# Reading the interface of a minibinder against an RNA-binding protein

The binder covers a surface where a helical stretch of the target runs beside a strand, mixing greasy side chains, charged groups and exposed backbone. The target is an RNA-binding protein from an unclassified Candidatus Omnitrophota bacterium, possibly a single domain of it.

Target sequence: MDDIRTILPKVIKGFEDPEKQKRSRLIDSWASIAGEKLTKQTRPKLSSKGILYVYVSDSVLAFEISQRYRQSLLKRAQAALGEETIKEVRVLVGK

Starting binder, 65 residues: MSEEDKLNWENFKEQAEHYKEIFKKAGLEKEFEEFKKLIEDPEEFAKKPKDFPSEKALKKLREAN

Here is the predicted structure of the unmutated complex.
Amino acid sequence: MDDIRTILPKVIKGFEDPEKQKRSRLIDSWASIAGEKLTKQTRPKLSSKGILYVYVSDSVLAFEISQRYRQSLLKRAQAALGEETIKEVRVLVGK
Amino acid sequence: MSEEDKLNWENFKEQAEHYKEIFKKAGLEKEFEEFKKLIEDPEEFAKKPKDFPSEKALKKLREAN
């Protein structure tokens, strides 16, 4: 009985919502992935398929990020969260 | 073309109206069309400068927008 009560909460937490765990890790890591300046101008969203959407309200900045920094963001996100979690980066104009 | 180039083109197409507008405001509509052709053509995309788009072009876009 005590073994199940100790082990079961641990197992349940591991299976409760792996996607929420991934999203929490992304949020906690975003400043180190994007850098302090870009963090203030971007909002990351992670899909279940491993697509990291980066929403940018300023269209010129979105263009700059998508054309000059997409690959470095991908590599940094993969280093922080794993290649199994982050497959690609898409940059979107929006709030 | 490489997987990154394909993803770049797909992402660009999704945002094309936003990017066209910033280029239009900066008087760079011709450059926008040339950029689209660069992305769509793997041989030309492979020849693009390492610093593309140039800092000069980005400065013009920032100033106009």
């Amino acid at each position: 009985m005590d073994d199940i009560r100790t082990i079961l909460p641990k197992v349940i937490k591991g299976f409760e919502d792996p996607e929420k765990q991934k999203r929490s890790r992304l949020i906690d890591s975003w400043a180190s992935i994007a850098g302090e300046k870009l963090t203030k101008q971007t909002r990351p969203k992670l899909s279940s398929k491993g697509i990291l959407y980066v929403y940018v309200s300023d269209s010129v900045l979105a263009f700059e990020i998508s054309q000059r920094y997409r690959q470095s963001l991908l590599k940094r996100a993969q280093a922080a969260l794993g290649e199994e979690t982050i497959k690609e980066v898409r940059v979107l104009v929006g709030k | 073309m490489s997987e990154e180039d394909k993803l770049n083109w797909e992402n660009f197409k999704e945002q094309a109206e936003h990017y066209k507008e910033i280029f239009k405001k900066a008087g760079l509509e011709k450059e926008f069309e040339e950029f689209k052709k660069l992305i769509e053509d793997p041989e030309e995309f492979a020849k693009k400068p390492k610093d593309f788009p140039s800092e000069k072009a980005l400065k013009k876009l920032r100033e106009a927008n």

All structures here are predicted, and every change in binding is a computational model's judgement of them rather than a measurement.

At the outset, the binder's first helix lies along the target's strand and reaches the helical stretch, where the second and fourth helices and a loop join it. Each mutant makes one substitution in the running best and is compared with it.

## N11E

What happens when Asn11, in the binder's first helix, takes on a negative charge?

Result: N11E ranks lower than the starting design. Asn11 hydrogen-bonds to the target's Arg70 and the backbone of Val91. Glutamate keeps the backbone bond and forms a salt bridge with Arg70, but binder Glu4 loses its own bridge to that arginine, and Leu7 and Asn8 also give up contacts. The new charge pair may merely displace an existing one.

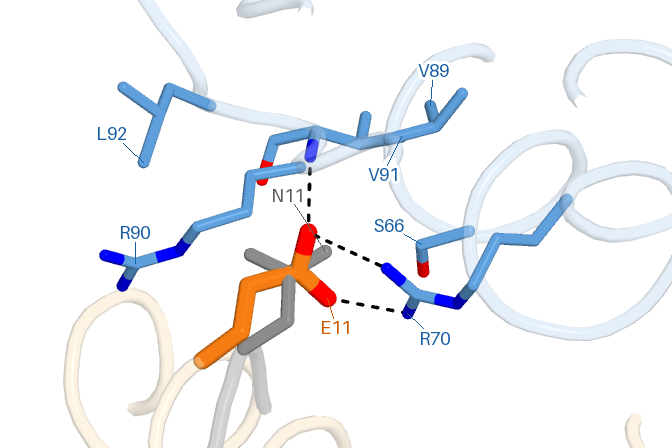
N11E near target Arg70, Arg90 and Val91, with the old side chain gray, the new one orange and the target's residues blue. In every panel, a dashed line is a polar contact in that particular model; the text goes by what most predictions agree on, which may be fewer bonds.

## F52L

Can leucine stand in for Phe52 in the binder's loop?

Result: F52L is predicted to weaken binding. Either side chain only grazes the target's Gln67 and Arg68, but binder Leu58 loses its packing against Arg68 in the mutant. The ring may help position its neighbours.

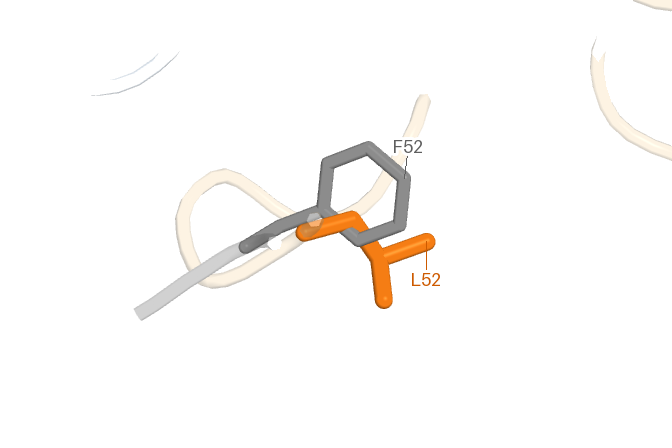
F52L, with no target residue near enough to be drawn.

## F35L

How does the same exchange fare at Phe35, in the binder's second helix?

Result: With F35L the modelled interface deteriorates sharply. Phe35 rests against the target's Phe63 and Gln67, whereas the mutant cannot be placed reliably on the target. Leucine is hydrophobic too, but probably lacks the reach and flat face needed here.

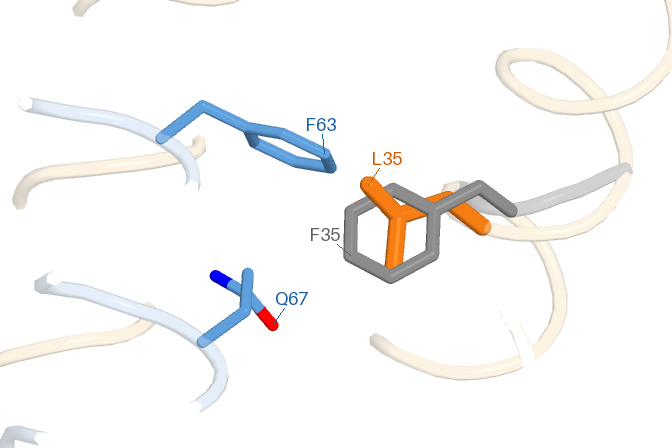
F35L laid onto the earlier design's pose, beside target Phe63 and Gln67.

## L58Q

What does a polar side chain do in place of Leu58, in the binder's fourth helix?

Result: L58Q underperforms badly in silico. Leu58 lies against the target's Glu64 and Arg68, and with glutamine no dependable binding arrangement emerges. Charged residues have hydrocarbon stems, which a leucine may cover better than an amide can.

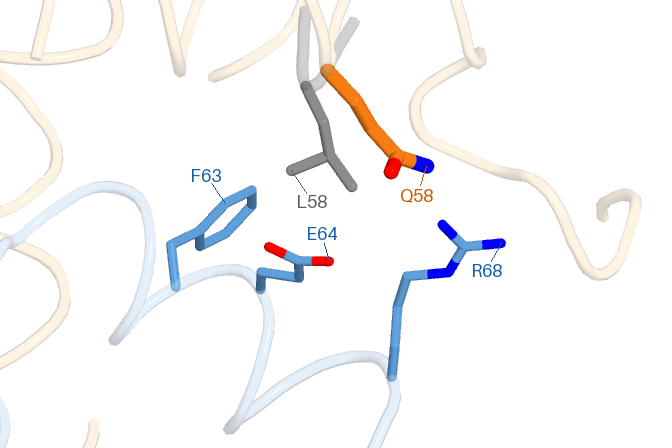
L58Q overlaid on the earlier pose, with target Phe63, Glu64 and Arg68.

## Q15N

What if Gln15, in the binder's first helix, is shortened by one carbon?

Result: The modelled interface improves with Q15N, which becomes the running best. Gln15 packs against the target's Leu92 and hydrogen-bonds to the backbone of Val93. Asparagine bonds to the backbone of both Val91 and Val93, suggesting that the shorter amide better matches the strand's edge. Elsewhere, binder Tyr19 gains a hydrogen bond to target Ser66 and Glu4 gains one to Gln71, while Asn8 and Asn11 lose theirs to Arg70.

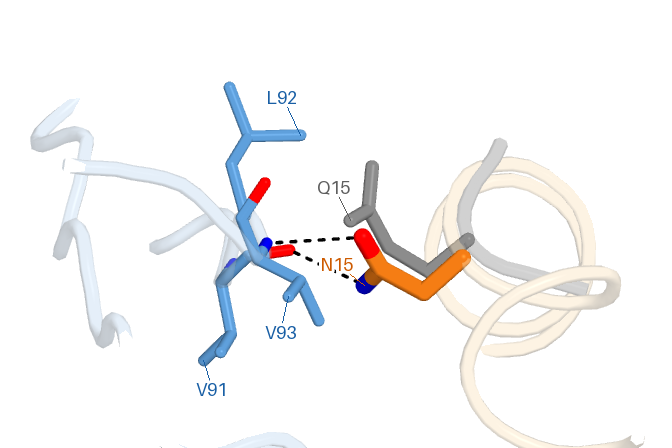
Q15N alongside target Val91, Leu92 and Val93.

## P53D

With Asn15 in place, how does aspartate serve at the binder's loop residue Pro53?

Result: P53D ranks far below the running best. Pro53 nestles against the target's Phe63 and Gln67, and its backbone hydrogen-bonds to Arg68. The mutant's placement is uncertain. Removing proline's ring probably costs both a snug fit and a constraint on the loop.

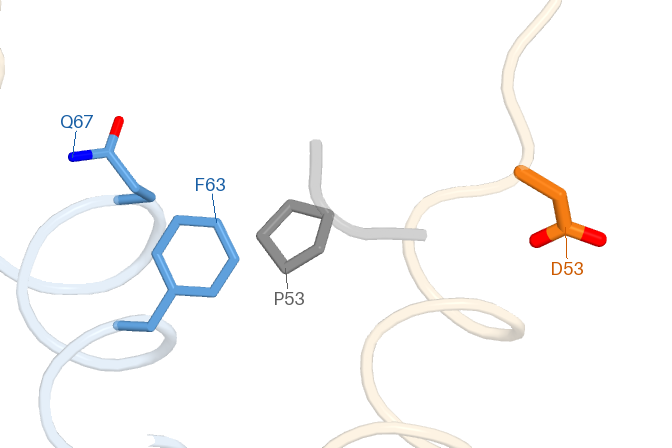
P53D superimposed on the earlier pose, next to target Phe63 and Gln67.

## L58V

What about valine, a smaller hydrophobic residue, at binder position 58?

Result: L58V is predicted to weaken binding. Leucine packs against the target's Glu64, while valine only brushes it and Val60. Binder Arg62 gains contact with Val60, but the backbone of Asp51 loses a hydrogen bond to target Arg68. Taken with L58Q, this suggests the position needs both nonpolar character and leucine's length.

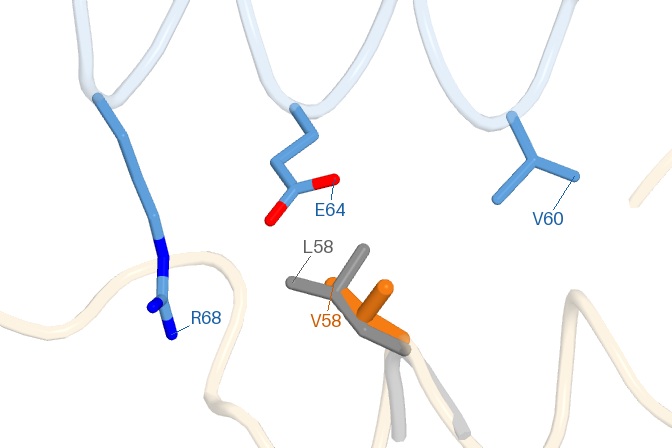
L58V with target Val60, Glu64 and Arg68.

## E10F

What follows from replacing Glu10, in the binder's first helix, with an aromatic ring?

Result: E10F underperforms in silico. Glu10 sits at the fringe of the target's Arg90, and phenylalanine finds no consistent partner. The substitution may sacrifice a loose electrostatic attraction while leaving a greasy ring exposed.

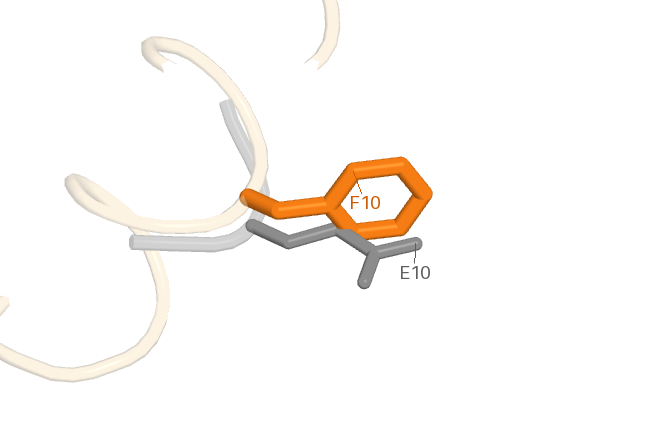
E10F, with no target residue within drawing range.

## S54Q

How does the binder's loop respond to glutamine in place of Ser54?

Result: S54Q is predicted to weaken binding greatly. Ser54 makes only glancing contact with the target's Arg68, yet the mutant has no trustworthy bound model. The contacts do not explain this. Serine often caps the start of a helix, so a structural role just before the fourth helix is possible.

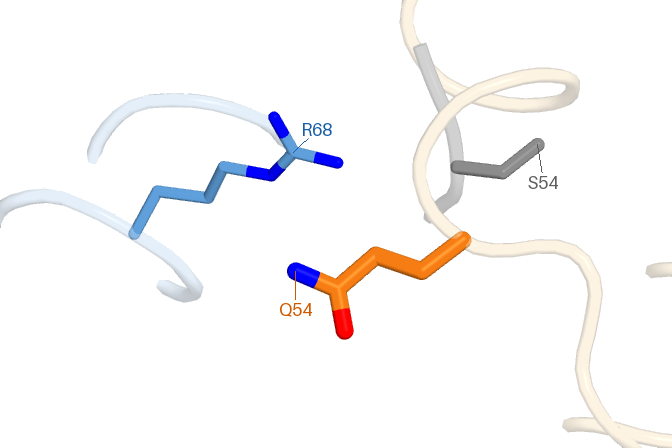
S54Q placed on the earlier pose, near target Arg68.

## N8T

What is the effect of threonine at Asn8, in the binder's first helix?

Result: The modelled interface deteriorates severely with N8T. Asn8 packs against the target's Arg70, while the mutant's position on the target is unresolved. Threonine branches close to the backbone and may fit this spot less well than asparagine's amide.

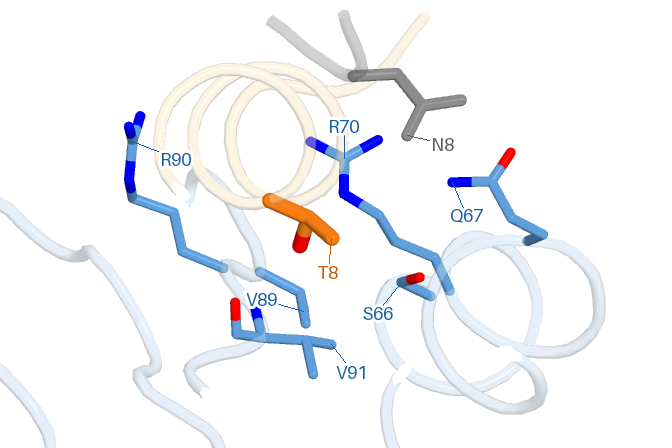
N8T laid onto the earlier pose, with target Ser66, Gln67, Arg70 and Val91.

## L7E

What happens if the neighbouring binder residue, Leu7, becomes acidic?

Result: L7E ranks much lower. Leu7 leans on the target's Glu88, and the mutant yields no convincing complex. Glutamate probably forfeits nonpolar packing, and it would also bring like charges together.

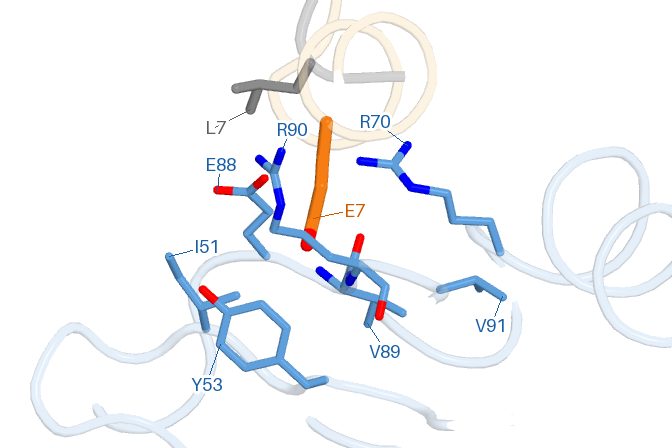
L7E overlaid on the earlier pose, among target Arg70, Glu88, Val89 and Arg90.

## P53L

Can a hydrophobic leucine take the place of the binder's Pro53?

Result: P53L falls far behind the running best in silico. Proline's fit against the target's Phe63 and Gln67 gives way to a complex that cannot be modelled with confidence. Since aspartate and leucine both do poorly, proline's compact shape and rigidity seem to matter more than polarity.

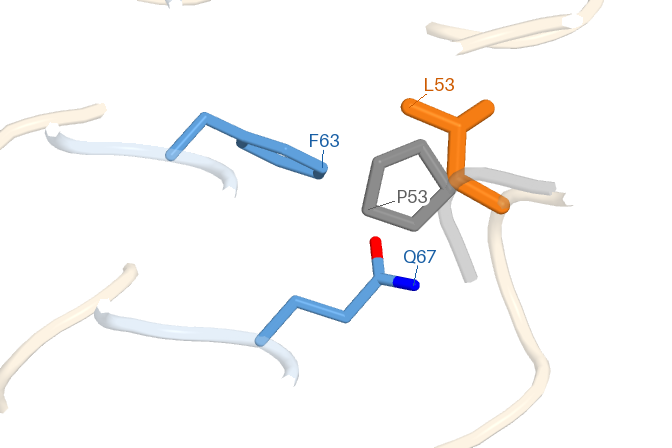
P53L beside target Phe63 and Gln67.

## Y19L

What does leucine do in place of Tyr19, in the binder's first helix?

Result: Y19L is predicted to make binding much weaker. Tyr19 packs against the target's Ala62 and Phe63 and hydrogen-bonds to Ser66. Leucine touches Ser59, Val60 and Phe63 instead, and the binder shifts. Binder Glu4 loses its hold on target Arg70 and Gln71, while Asp5 picks up Lys49 and Tyr53. The tyrosine appears to keep the helix in register.

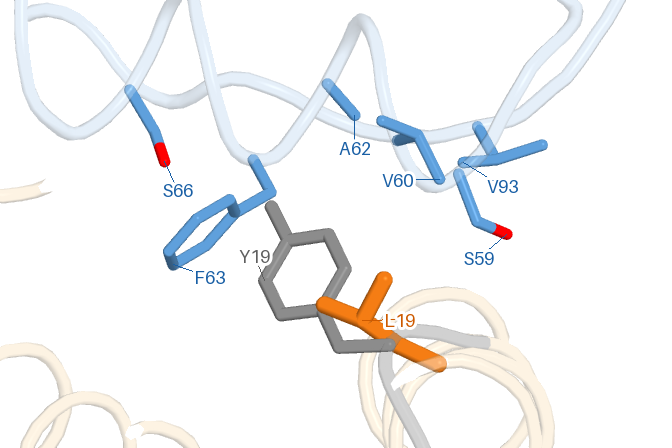
Y19L with target Ser59, Val60, Ala62, Phe63 and Ser66.

## N11Y

How does tyrosine fare at the binder's Asn11?

Result: With N11Y the modelled interface deteriorates drastically. Asn11 lies against the target's Arg90 and Val91 and bonds to the Val91 backbone, but the mutant has no reliable docking position. Together with N11E, this points to a site suited to a small, neutral amide.

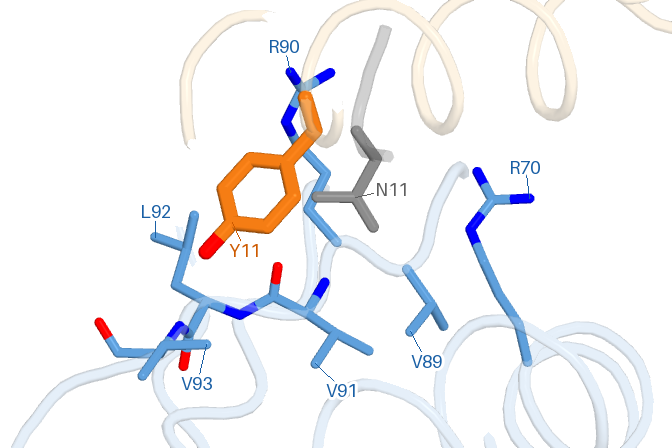
N11Y superimposed on the earlier pose, near target Arg70, Arg90, Val91 and Leu92.

## N8R

What comes of a long, positively charged side chain at binder position 8?

Result: N8R ranks below the running best. Asparagine's packing against the target's Arg70 is replaced by faint contact with Ser66 and Gln67, and binder Glu4 loses its hydrogen bond to Gln71. Arginine may be repelled by Arg70; like threonine, it seems unable to reproduce asparagine's fit.

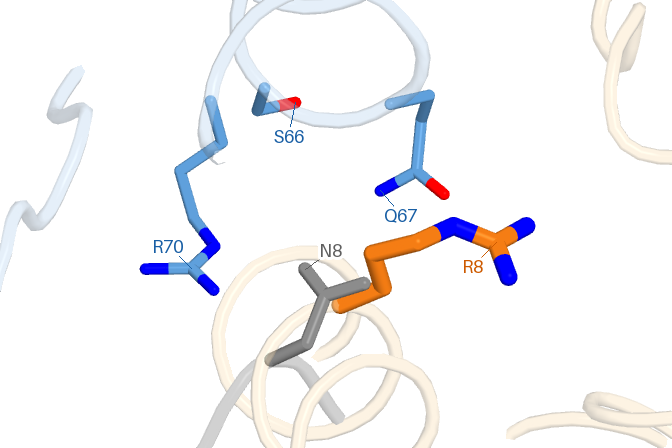
N8R with target Ser66, Gln67 and Arg70.

## L7K

What if the binder's Leu7 becomes lysine, opposite in charge to the target's Glu88?

Result: L7K underperforms by a wide margin in silico. Leucine packs against Glu88, whereas the lysine mutant never settles into a credible complex. With either charge faring so poorly, the likely requirement is nonpolar packing.

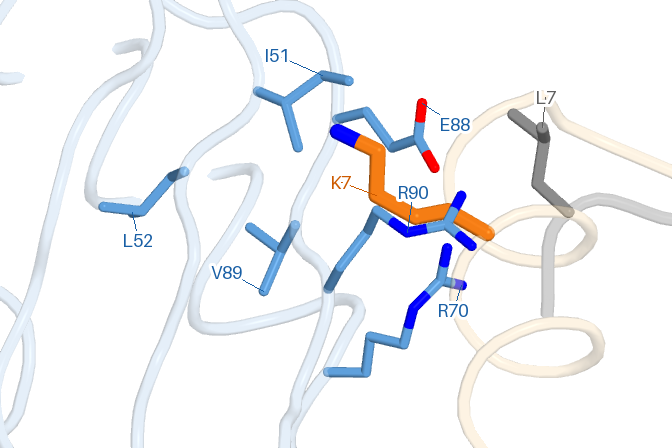
L7K placed on the earlier pose, among target Arg70, Glu88, Val89 and Arg90.

## L61F

How does phenylalanine behave in place of Leu61, in the binder's fourth helix?

Result: L61F is predicted to weaken binding substantially. The binder's leucine fits against the target's Val60 and Phe63, and the mutant's binding mode is left in doubt. A rigid, larger ring may overfill the space.

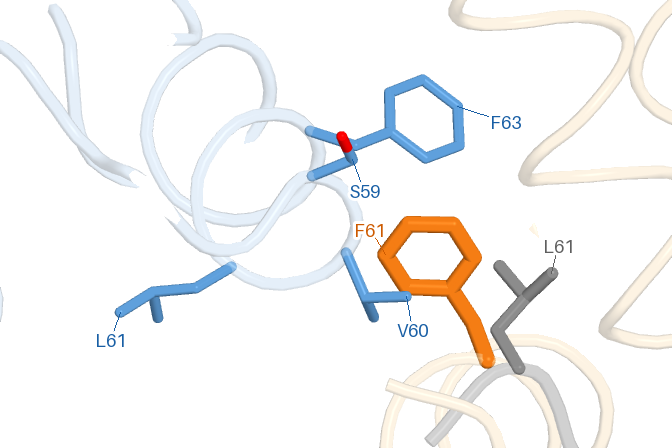
L61F laid onto the earlier pose, with the target's Ser59, Val60, Leu61 and Phe63.

## F45N

What happens when Phe45, in the binder's third helix, becomes a small polar residue?

Result: F45N outperforms the running best in silico and is carried forward. Phe45 packs against the target's Gln67, while asparagine makes no lasting target contact. Binder Asn8 regains its hydrogen bond to Arg70, although Glu4 and Tyr19 lose theirs to Gln71 and Ser66, and Ile22 slips off Phe63. These contacts do not clearly explain the gain; removing the ring may let the binder settle differently.

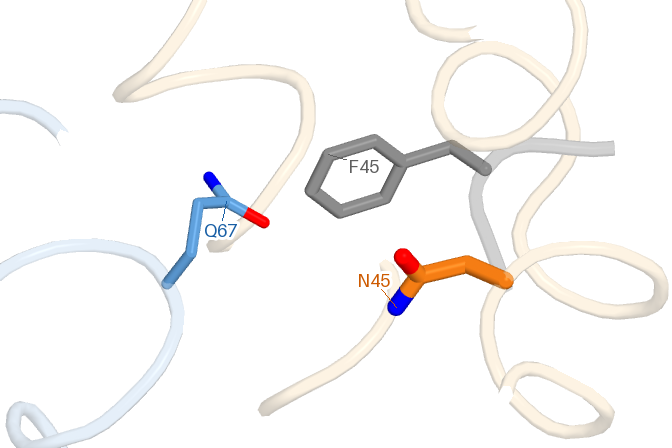
F45N next to target Gln67.

## Q15N/F45N

The best design overall is Q15N/F45N. It ranks far above the starting design, and its interface is predicted with confidence.

Final sequence: MSEEDKLNWENFKENAEHYKEIFKKAGLEKEFEEFKKLIEDPEENAKKPKDFPSEKALKKLREAN

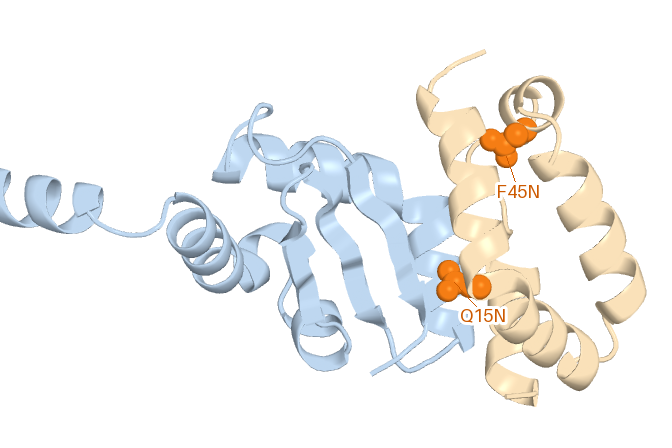
The whole final complex, with the target pale blue, the binder pale orange and the side chains that differ from the start as orange spheres.

## What this target wants from a binder

The predictions favor a closely fitted nonpolar cluster around the target's Phe63 and its neighbours. On the binder, that means aromatic rings at Tyr19 and Phe35, proline at 53, and leucines at 58 and 61. Binder Ile22 and Phe23 also pack here, though neither is varied.

Along the target's strand and Arg70, they favor small neutral amides. Binder Asn11 and Asn15 hydrogen-bond to the strand's backbone, Asn8 engages Gln67 and Arg70, and a nonpolar Leu7 lies against Arg70, Glu88 and Arg90. The final model also has untested salt bridges from binder Glu4, Glu14, Glu55 and Arg62 to target Arg70, Arg90, Arg68 and Glu64, respectively.

The predictions argue against adding charge at binder positions 7, 8 or 11, even where a partner lies nearby, and against added bulk at 11 or 61. Binder Glu10, Phe52 and Ser54 are preferred to the replacements tried despite scant target contact. Position 45 shows the converse: a small polar residue ranks above a ring that touches the target.